Minibinder variants against an alphaproteobacterial sulfotransferase

The binder covers a surface of helices and loops on a sulfotransferase family protein from Alphaproteobacteria. This patch includes the target's N-terminus and mixes aliphatic and aromatic side chains with a few charged ones.

Target sequence: MTIRVCLWSGPRNISTAMMRSWENRPDCEVWDEPFYGPYLLQTGLDHPGRDHILQTVPLDAVAIASQCAGDAPNGSPIFFQKHMAQHMLPGFRHEWLGVCRHIFLIRNPAEVAASFAATTGSATADDLGSAIQHDLYNLTCRISGYSWPVIEGIDVLRDPEGMLRKVCAAIDVPFDDAMLSWPAGKRDSDGPWADWWYSRVEASTGFEPPRASPHDFPGTLKSVVETCRPHYEALRSVKLT

Starting minibinder, 67 residues: NFRLNRIALEFSILILIEPEKAEELLKKFRAKLEKLAEESGSPEVAKKAAELIEKLQEEYEEVKASQ

The predicted pose of the binder on its target:
Amino acid sequence: MTIRVCLWSGPRNISTAMMRSWENRPDCEVWDEPFYGPYLLQTGLDHPGRDHILQTVPLDAVAIASQCAGDAPNGSPIFFQKHMAQHMLPGFRHEWLGVCRHIFLIRNPAEVAASFAATTGSATADDLGSAIQHDLYNLTCRISGYSWPVIEGIDVLRDPEGMLRKVCAAIDVPFDDAMLSWPAGKRDSDGPWADWWYSRVEASTGFEPPRASPHDFPGTLKSVVETCRPHYEALRSVKLT
Amino acid sequence: NFRLNRIALEFSILILIEPEKAEELLKKFRAKLEKLAEESGSPEVAKKAAELIEKLQEEYEEVKASQ
Repeated sequence: MTIRVCLWSGPRNISTAMMRSWENRPDCEVWDEPFYGPYLLQTGLDHPGRDHILQTVPLDAVAIASQCAGDAPNGSPIFFQKHMAQHMLPGFRHEWLGVCRHIFLIRNPAEVAASFAATTGSATADDLGSAIQHDLYNLTCRISGYSWPVIEGIDVLRDPEGMLRKVCAAIDVPFDDAMLSWPAGKRDSDGPWADWWYSRVEASTGFEPPRASPHDFPGTLKSVVETCRPHYEALRSVKLT
Repeated sequence: NFRLNRIALEFSILILIEPEKAEELLKKFRAKLEKLAEESGSPEVAKKAAELIEKLQEEYEEVKASQ
């Protein structure tokens, strides 16, 4: 019987390192951002590689939801799905969430905004996905009658083994030492967007110590950060420690 | 207990998502509840598992009748 694990994150966090960690388990298959195709199609956003992504990945949100609720493609006992919270658009079905176990990975929105300022220079509150992530937390907890774990990326980097053991216990999955490191390189399981986003994780072999995270961001992002902050603080208040 | 309730919830949702697999799902989830009860060695867990198995059977019959 398949254990379905959904990791929900916003951008500029450690979610791809988490996917590397889970995929290194011999009993685990992964799916990289299942709803990114439908998200790009419906929003029209001009993300790097948009045309190639739309030609390569599934686009039917109904079919994707069924697959998220299904078995791993090669029959692995654990099916880990790396989701971006902002990809769950209004009108997408939610029933499949009830057959999954959930992990909510958060980061301080001031730090996320600083990261955008250092690269693209702009973002919306919807791009950060904090409100949607908070809604998904409440929804998945209500469906299951269970409080799913919240983890902050910096706490994982400070103590990867300790935090992964707590996460695994919280979702009733055995911890595996294989989660602590992984071979460097590309993965066939990575989405086609890996060429633009995954160079650092491709060079990695495990969780690296936290780096100084700038929290200075341009005033043009102030409204975005303040919109996201209540959602981040609500989730942070129930995080694993 | 969390594991028993987890199994029952997953069945209730999957049988609605994939009703064509209802018989297969019933067999798998019934077996899972029986195994968990047996491994626990607890009369309380075994009683709860039996209650959930009856609920699974009722839900199966309801879905089968609507097919």

The binder's first helix makes most of the starting contacts, running from target D172, Y146 and W148, past G98 and V99, to W96. Its second helix rests against target M1. All structures and binding effects described here are computed, and none has been measured. Each mutant is made from and compared with the template, meaning the best design so far.

Mutant 1. I7H, in the first helix, ranks far worse than the starting design. Binder I7 has no consistent contact with the target, yet histidine leaves the binder without a reliable predicted placement. The contacts do not explain this result.

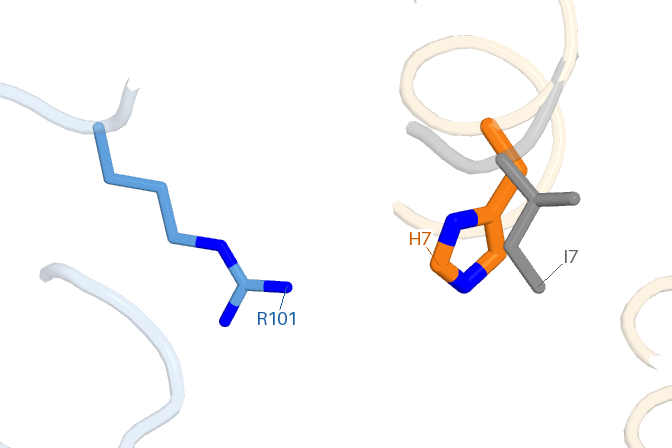
Binder I7H near target R101, with the old side chain in gray, the new one in orange and the target in blue. Throughout, dashed lines are the polar contacts of just the one model drawn; the description keeps to bonds found in a majority of the models.

Mutant 2. L14R is expected to reduce affinity sharply. Binder L14, on the first helix, lies against target V99, whereas the arginine mutant has no dependable bound model. A charged group probably suits this nonpolar contact poorly.

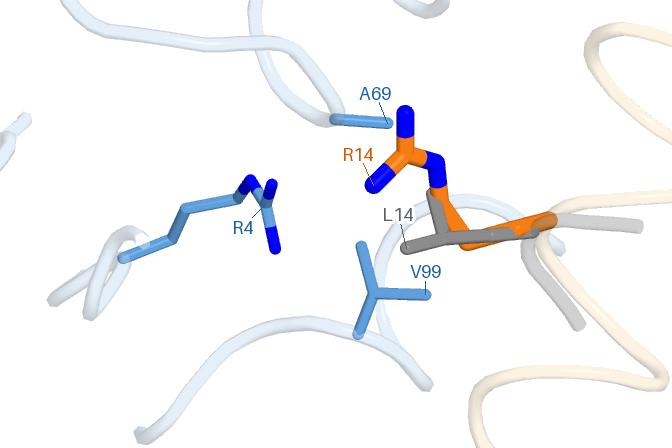
Binder L14R with target R4, A69 and V99.

Mutant 3. With R6S, predicted binding is much weaker. From the first helix, binder R6 hydrogen-bonds to the backbone of target G98 and leans on W148, despite the like charge of target R101 nearby. Serine is probably too short for either contact, and the binder's position becomes uncertain.

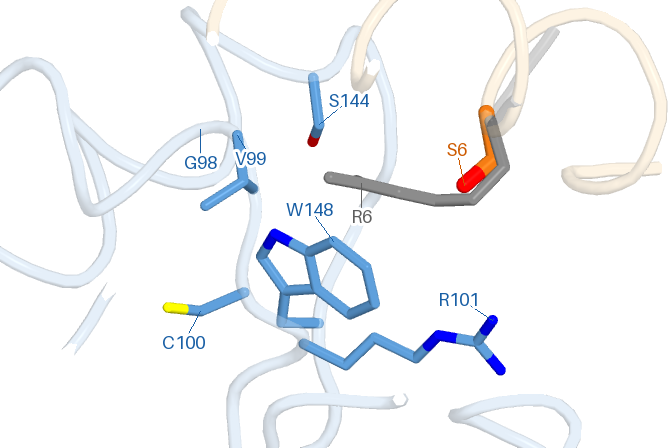
Binder R6S, overlaid on the template's pose, with target G98, R101 and W148.

Mutant 4. L9H is predicted to weaken binding greatly. Binder L9, also on the first helix, sits against target S144, and no convincing complex emerges with histidine. A rigid, polar ring may fit this spot less well than leucine does.

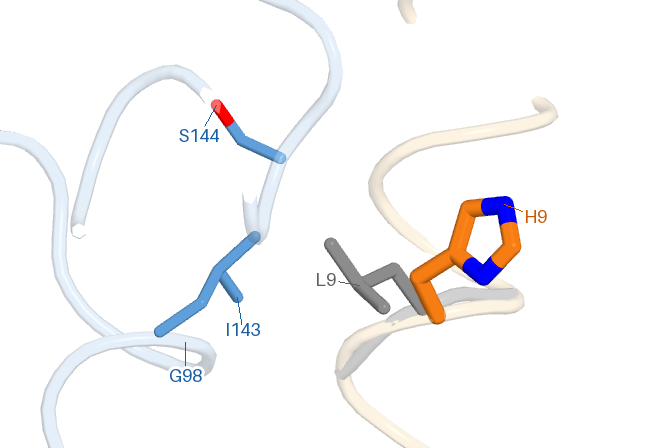
Binder L9H, overlaid on the template's pose, with target G98, I143 and S144.

Mutant 5. R6Q ranks far worse. Glutamine can donate hydrogen bonds, but the mutant cannot be placed with confidence. Its shorter, neutral side chain may be unable to reach the backbone of target G98 while covering W148 as arginine does.

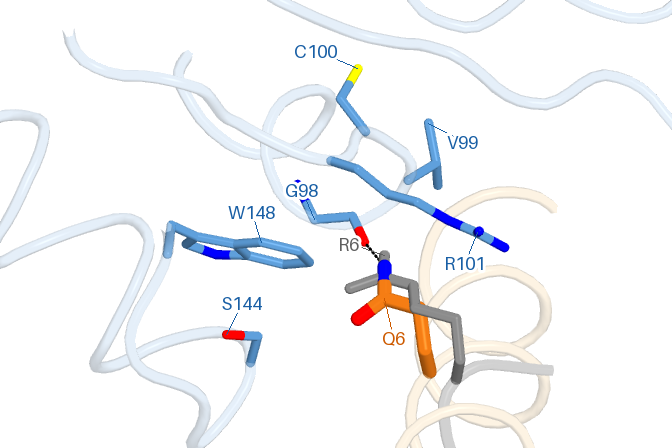
Binder R6Q beside target G98, R101 and W148.

Mutant 6. I13M is expected to hurt considerably. Binder I13 nestles against target G98 and V99 from the first helix, while methionine gives no trustworthy arrangement. Both residues are hydrophobic, which suggests that isoleucine's compact, branched shape matters.

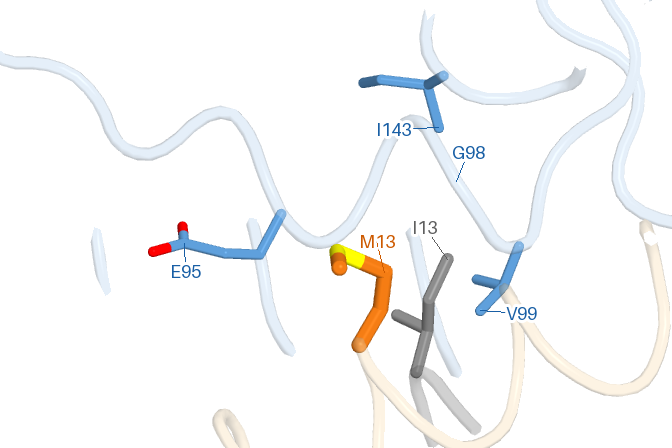
Binder I13M among target E95, G98, V99 and I143.

Mutant 7. Predicted binding is far weaker with L14M. The leucine that meets target V99 is gone, and the binding mode is unresolved. Since methionine is uncharged, the losses with both it and arginine may reflect a need for leucine's shape.

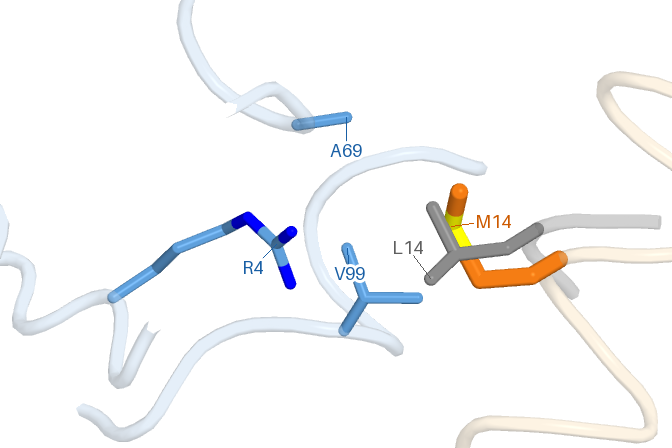
Binder L14M with target R4, A69 and V99.

Mutant 8. F29R, in the second helix, is expected to reduce affinity substantially. Binder F29 lies against target M1, and with arginine the complex is no longer modelled reliably. Losing the aromatic face and adding a positive charge near target R4 could both contribute.

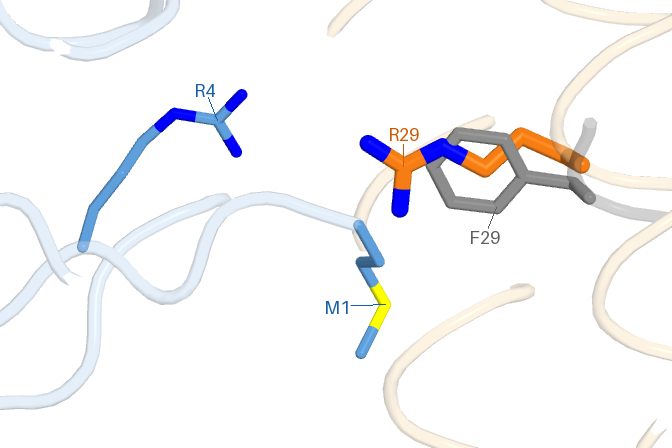
Binder F29R near target M1 and R4.

Mutant 9. F29Y ranks better and joins the template. Where phenylalanine rests on target M1, tyrosine only grazes target R4. Keeping the ring while adding a hydroxyl may suit this partly polar spot, though so light a contact does not fully explain the gain.

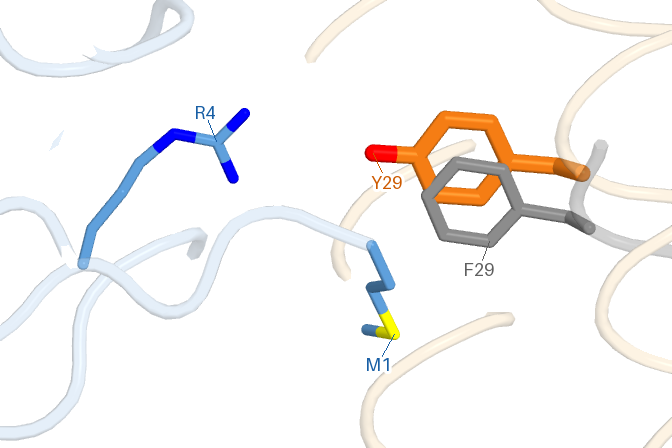
Binder F29Y near target M1 and R4.

Mutant 10. L14R, now on the template carrying F29Y, again ranks far worse. Leucine's contact with target V99 gives way to an uncertain placement, so the preference for leucine appears to hold in both backgrounds.

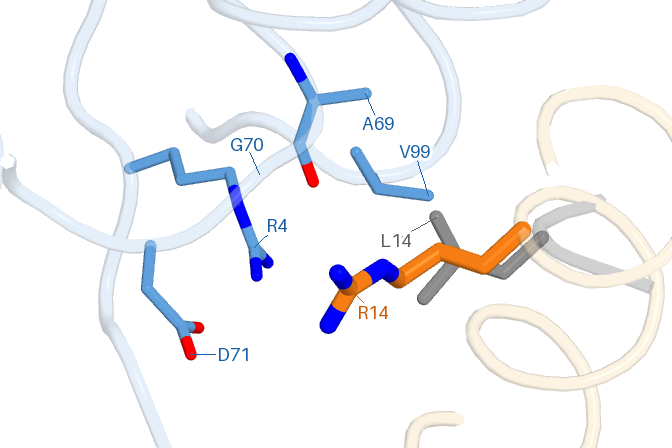
Binder L14R with target R4, A69, G70, D71 and V99.

Mutant 11. R6M is predicted to weaken binding. In this template, binder R6 hydrogen-bonds to the backbone of both G98 and C100 on the target. Methionine preserves the contact with target W148 but cannot donate those bonds, which probably accounts for the decline.

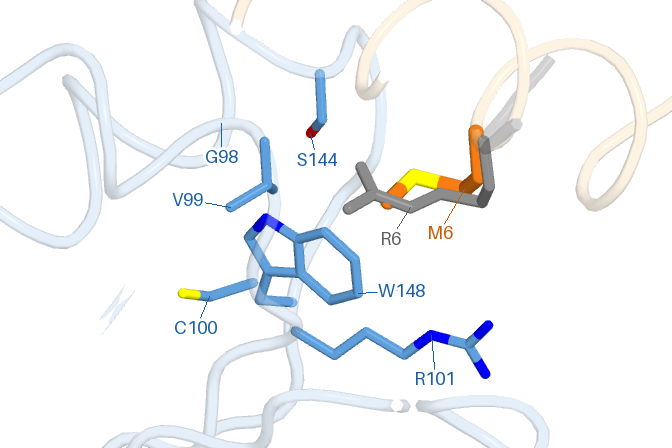
Binder R6M beside target G98, C100, R101 and W148.

Mutant 12. R6K is expected to hurt badly. Lysine retains the positive charge, yet yields no well-defined complex. Its single amine probably cannot bridge the backbone of target G98 and C100 like arginine's flat guanidinium group, and it may still be repelled by target R101.

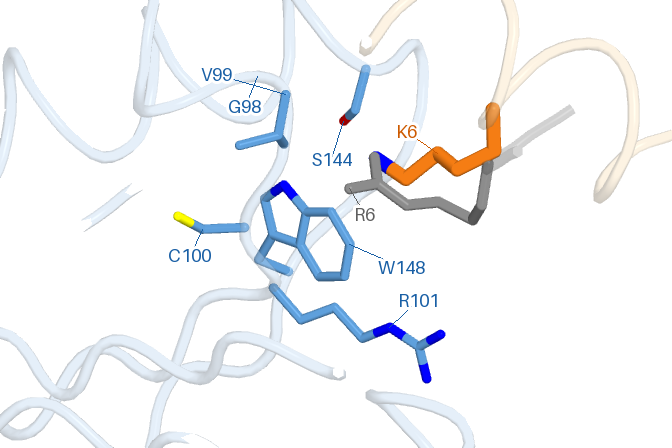
Binder R6K beside target G98, C100, R101 and W148.

Mutant 13. With E10Y, predicted binding is much weaker. Binder E10, on the first helix, forms a salt bridge with target R4 and touches V99 in this template. Tyrosine leaves the docking in doubt, plausibly because it removes the charge pair and adds bulk in the middle of the interface.

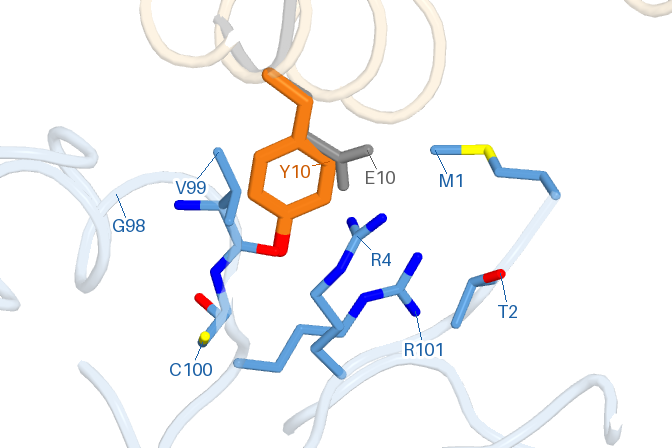
Binder E10Y, overlaid on the template's pose, with target R4, V99 and their neighbors.

Mutant 14. R3S ranks far worse. Near the start of the first helix, binder R3 lies along target D172 and forms a salt bridge with it. Serine offers neither the reach nor the charge, a likely reason that no reliable bound arrangement is found.

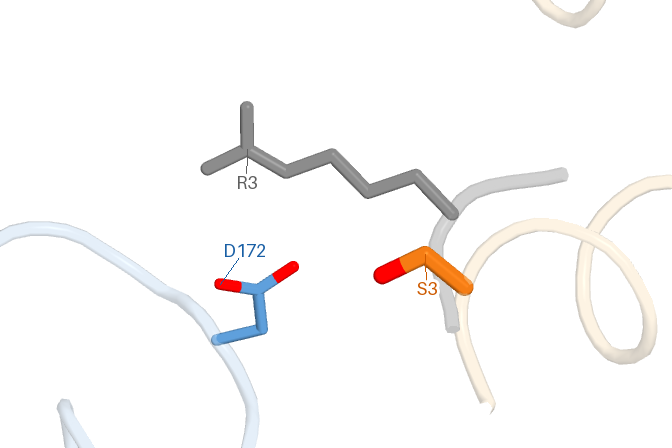
Binder R3S opposite target D172.

Mutant 15. K32A, in the second helix, is expected to enhance affinity greatly and is carried forward with F29Y. Alanine contacts target M1 as lysine does, and binder K28 and Y29 now meet M1 too. Trimming a long, charged side chain may let the helix settle more snugly against the methionine, and alanine's preference for helices could also help.

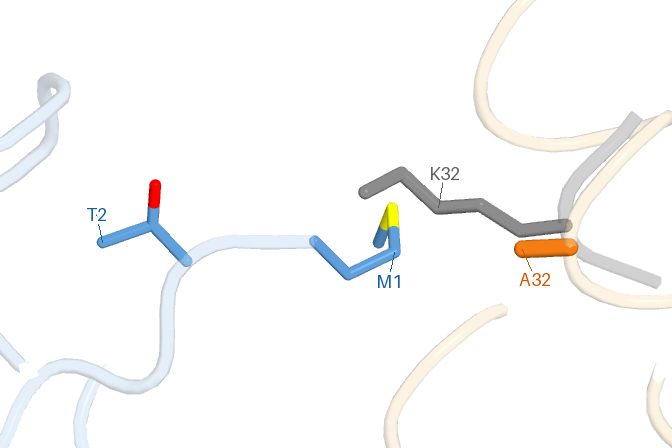
Binder K32A near target M1 and T2.

Mutant 16. R6L is predicted to weaken binding severely. Leucine still touches target W148, but the hydrogen bonds to the backbone of G98 and C100 disappear. Farther along the helix, binder I17 loses contact with target W96, suggesting that arginine helps seat the whole helix.

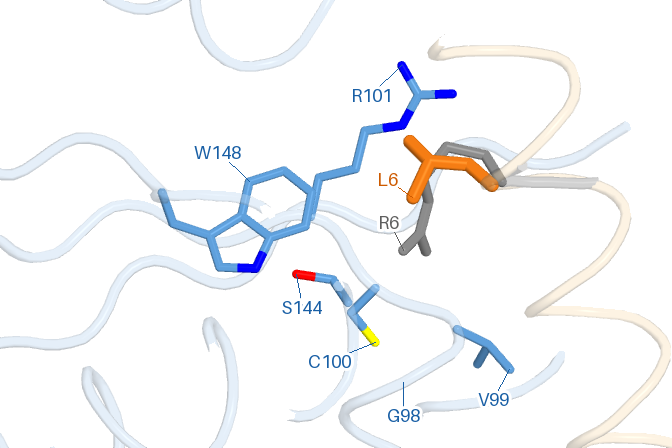
Binder R6L beside target G98, C100, R101 and W148.

Mutant 17. E18F is expected to help and is kept. Binder E18, in the loop after the first helix, has no lasting contact with the target. Phenylalanine reaches target S66, A69 and G70, and binder I17 also gains a contact with S66. These small target residues probably offer an open surface for the ring to cover.

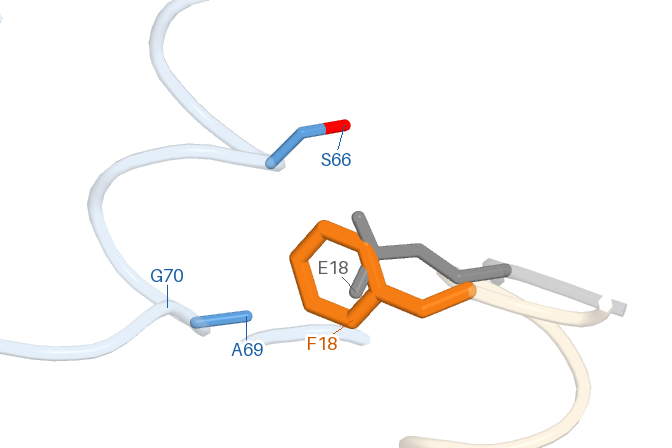
Binder E18F with target S66, A69 and G70.

The best design overall is F29Y+K32A+E18F. It ranks far better than the start, and its interface is predicted with confidence.

Final sequence: NFRLNRIALEFSILILIFPEKAEELLKKYRAALEKLAEESGSPEVAKKAAELIEKLQEEYEEVKASQ

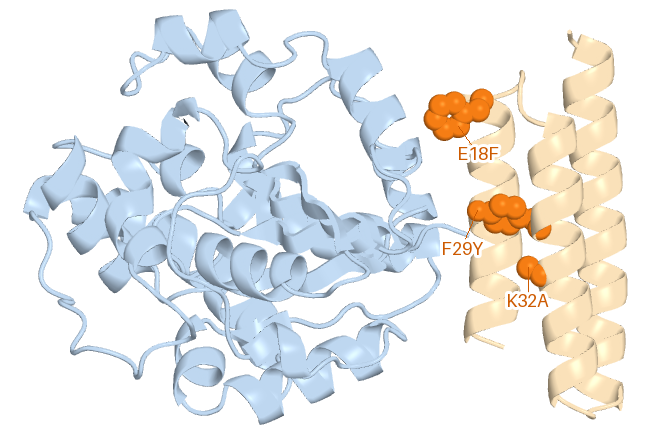
The whole final complex, with the target in pale blue, the binder in pale orange and binder F18, Y29 and A32 as orange spheres.

The predictions favor a first helix held by specific polar contacts. Binder R6 hydrogen-bonds to the backbone of target G98 and C100, binder R3 pairs with target D172, and binder E10 pairs with target R4. Branched hydrophobic side chains fill in around them, with binder L9 on target S144, and binder I13 and L14 around target V99. Binder F2 and I17 add packing at either end, though neither is varied here.

Beyond that helix, the predictions favor an aromatic ring at binder position 18 over target S66, A69 and G70, with tyrosine at 29 and a small alanine at 32 against target M1. They argue against replacing binder R6, even with lysine, and against serine at 3 or tyrosine at 10, which give up salt bridges. The other substitutions to avoid are histidine at 7 or 9, methionine at 13 or 14, and arginine at 14 or 29.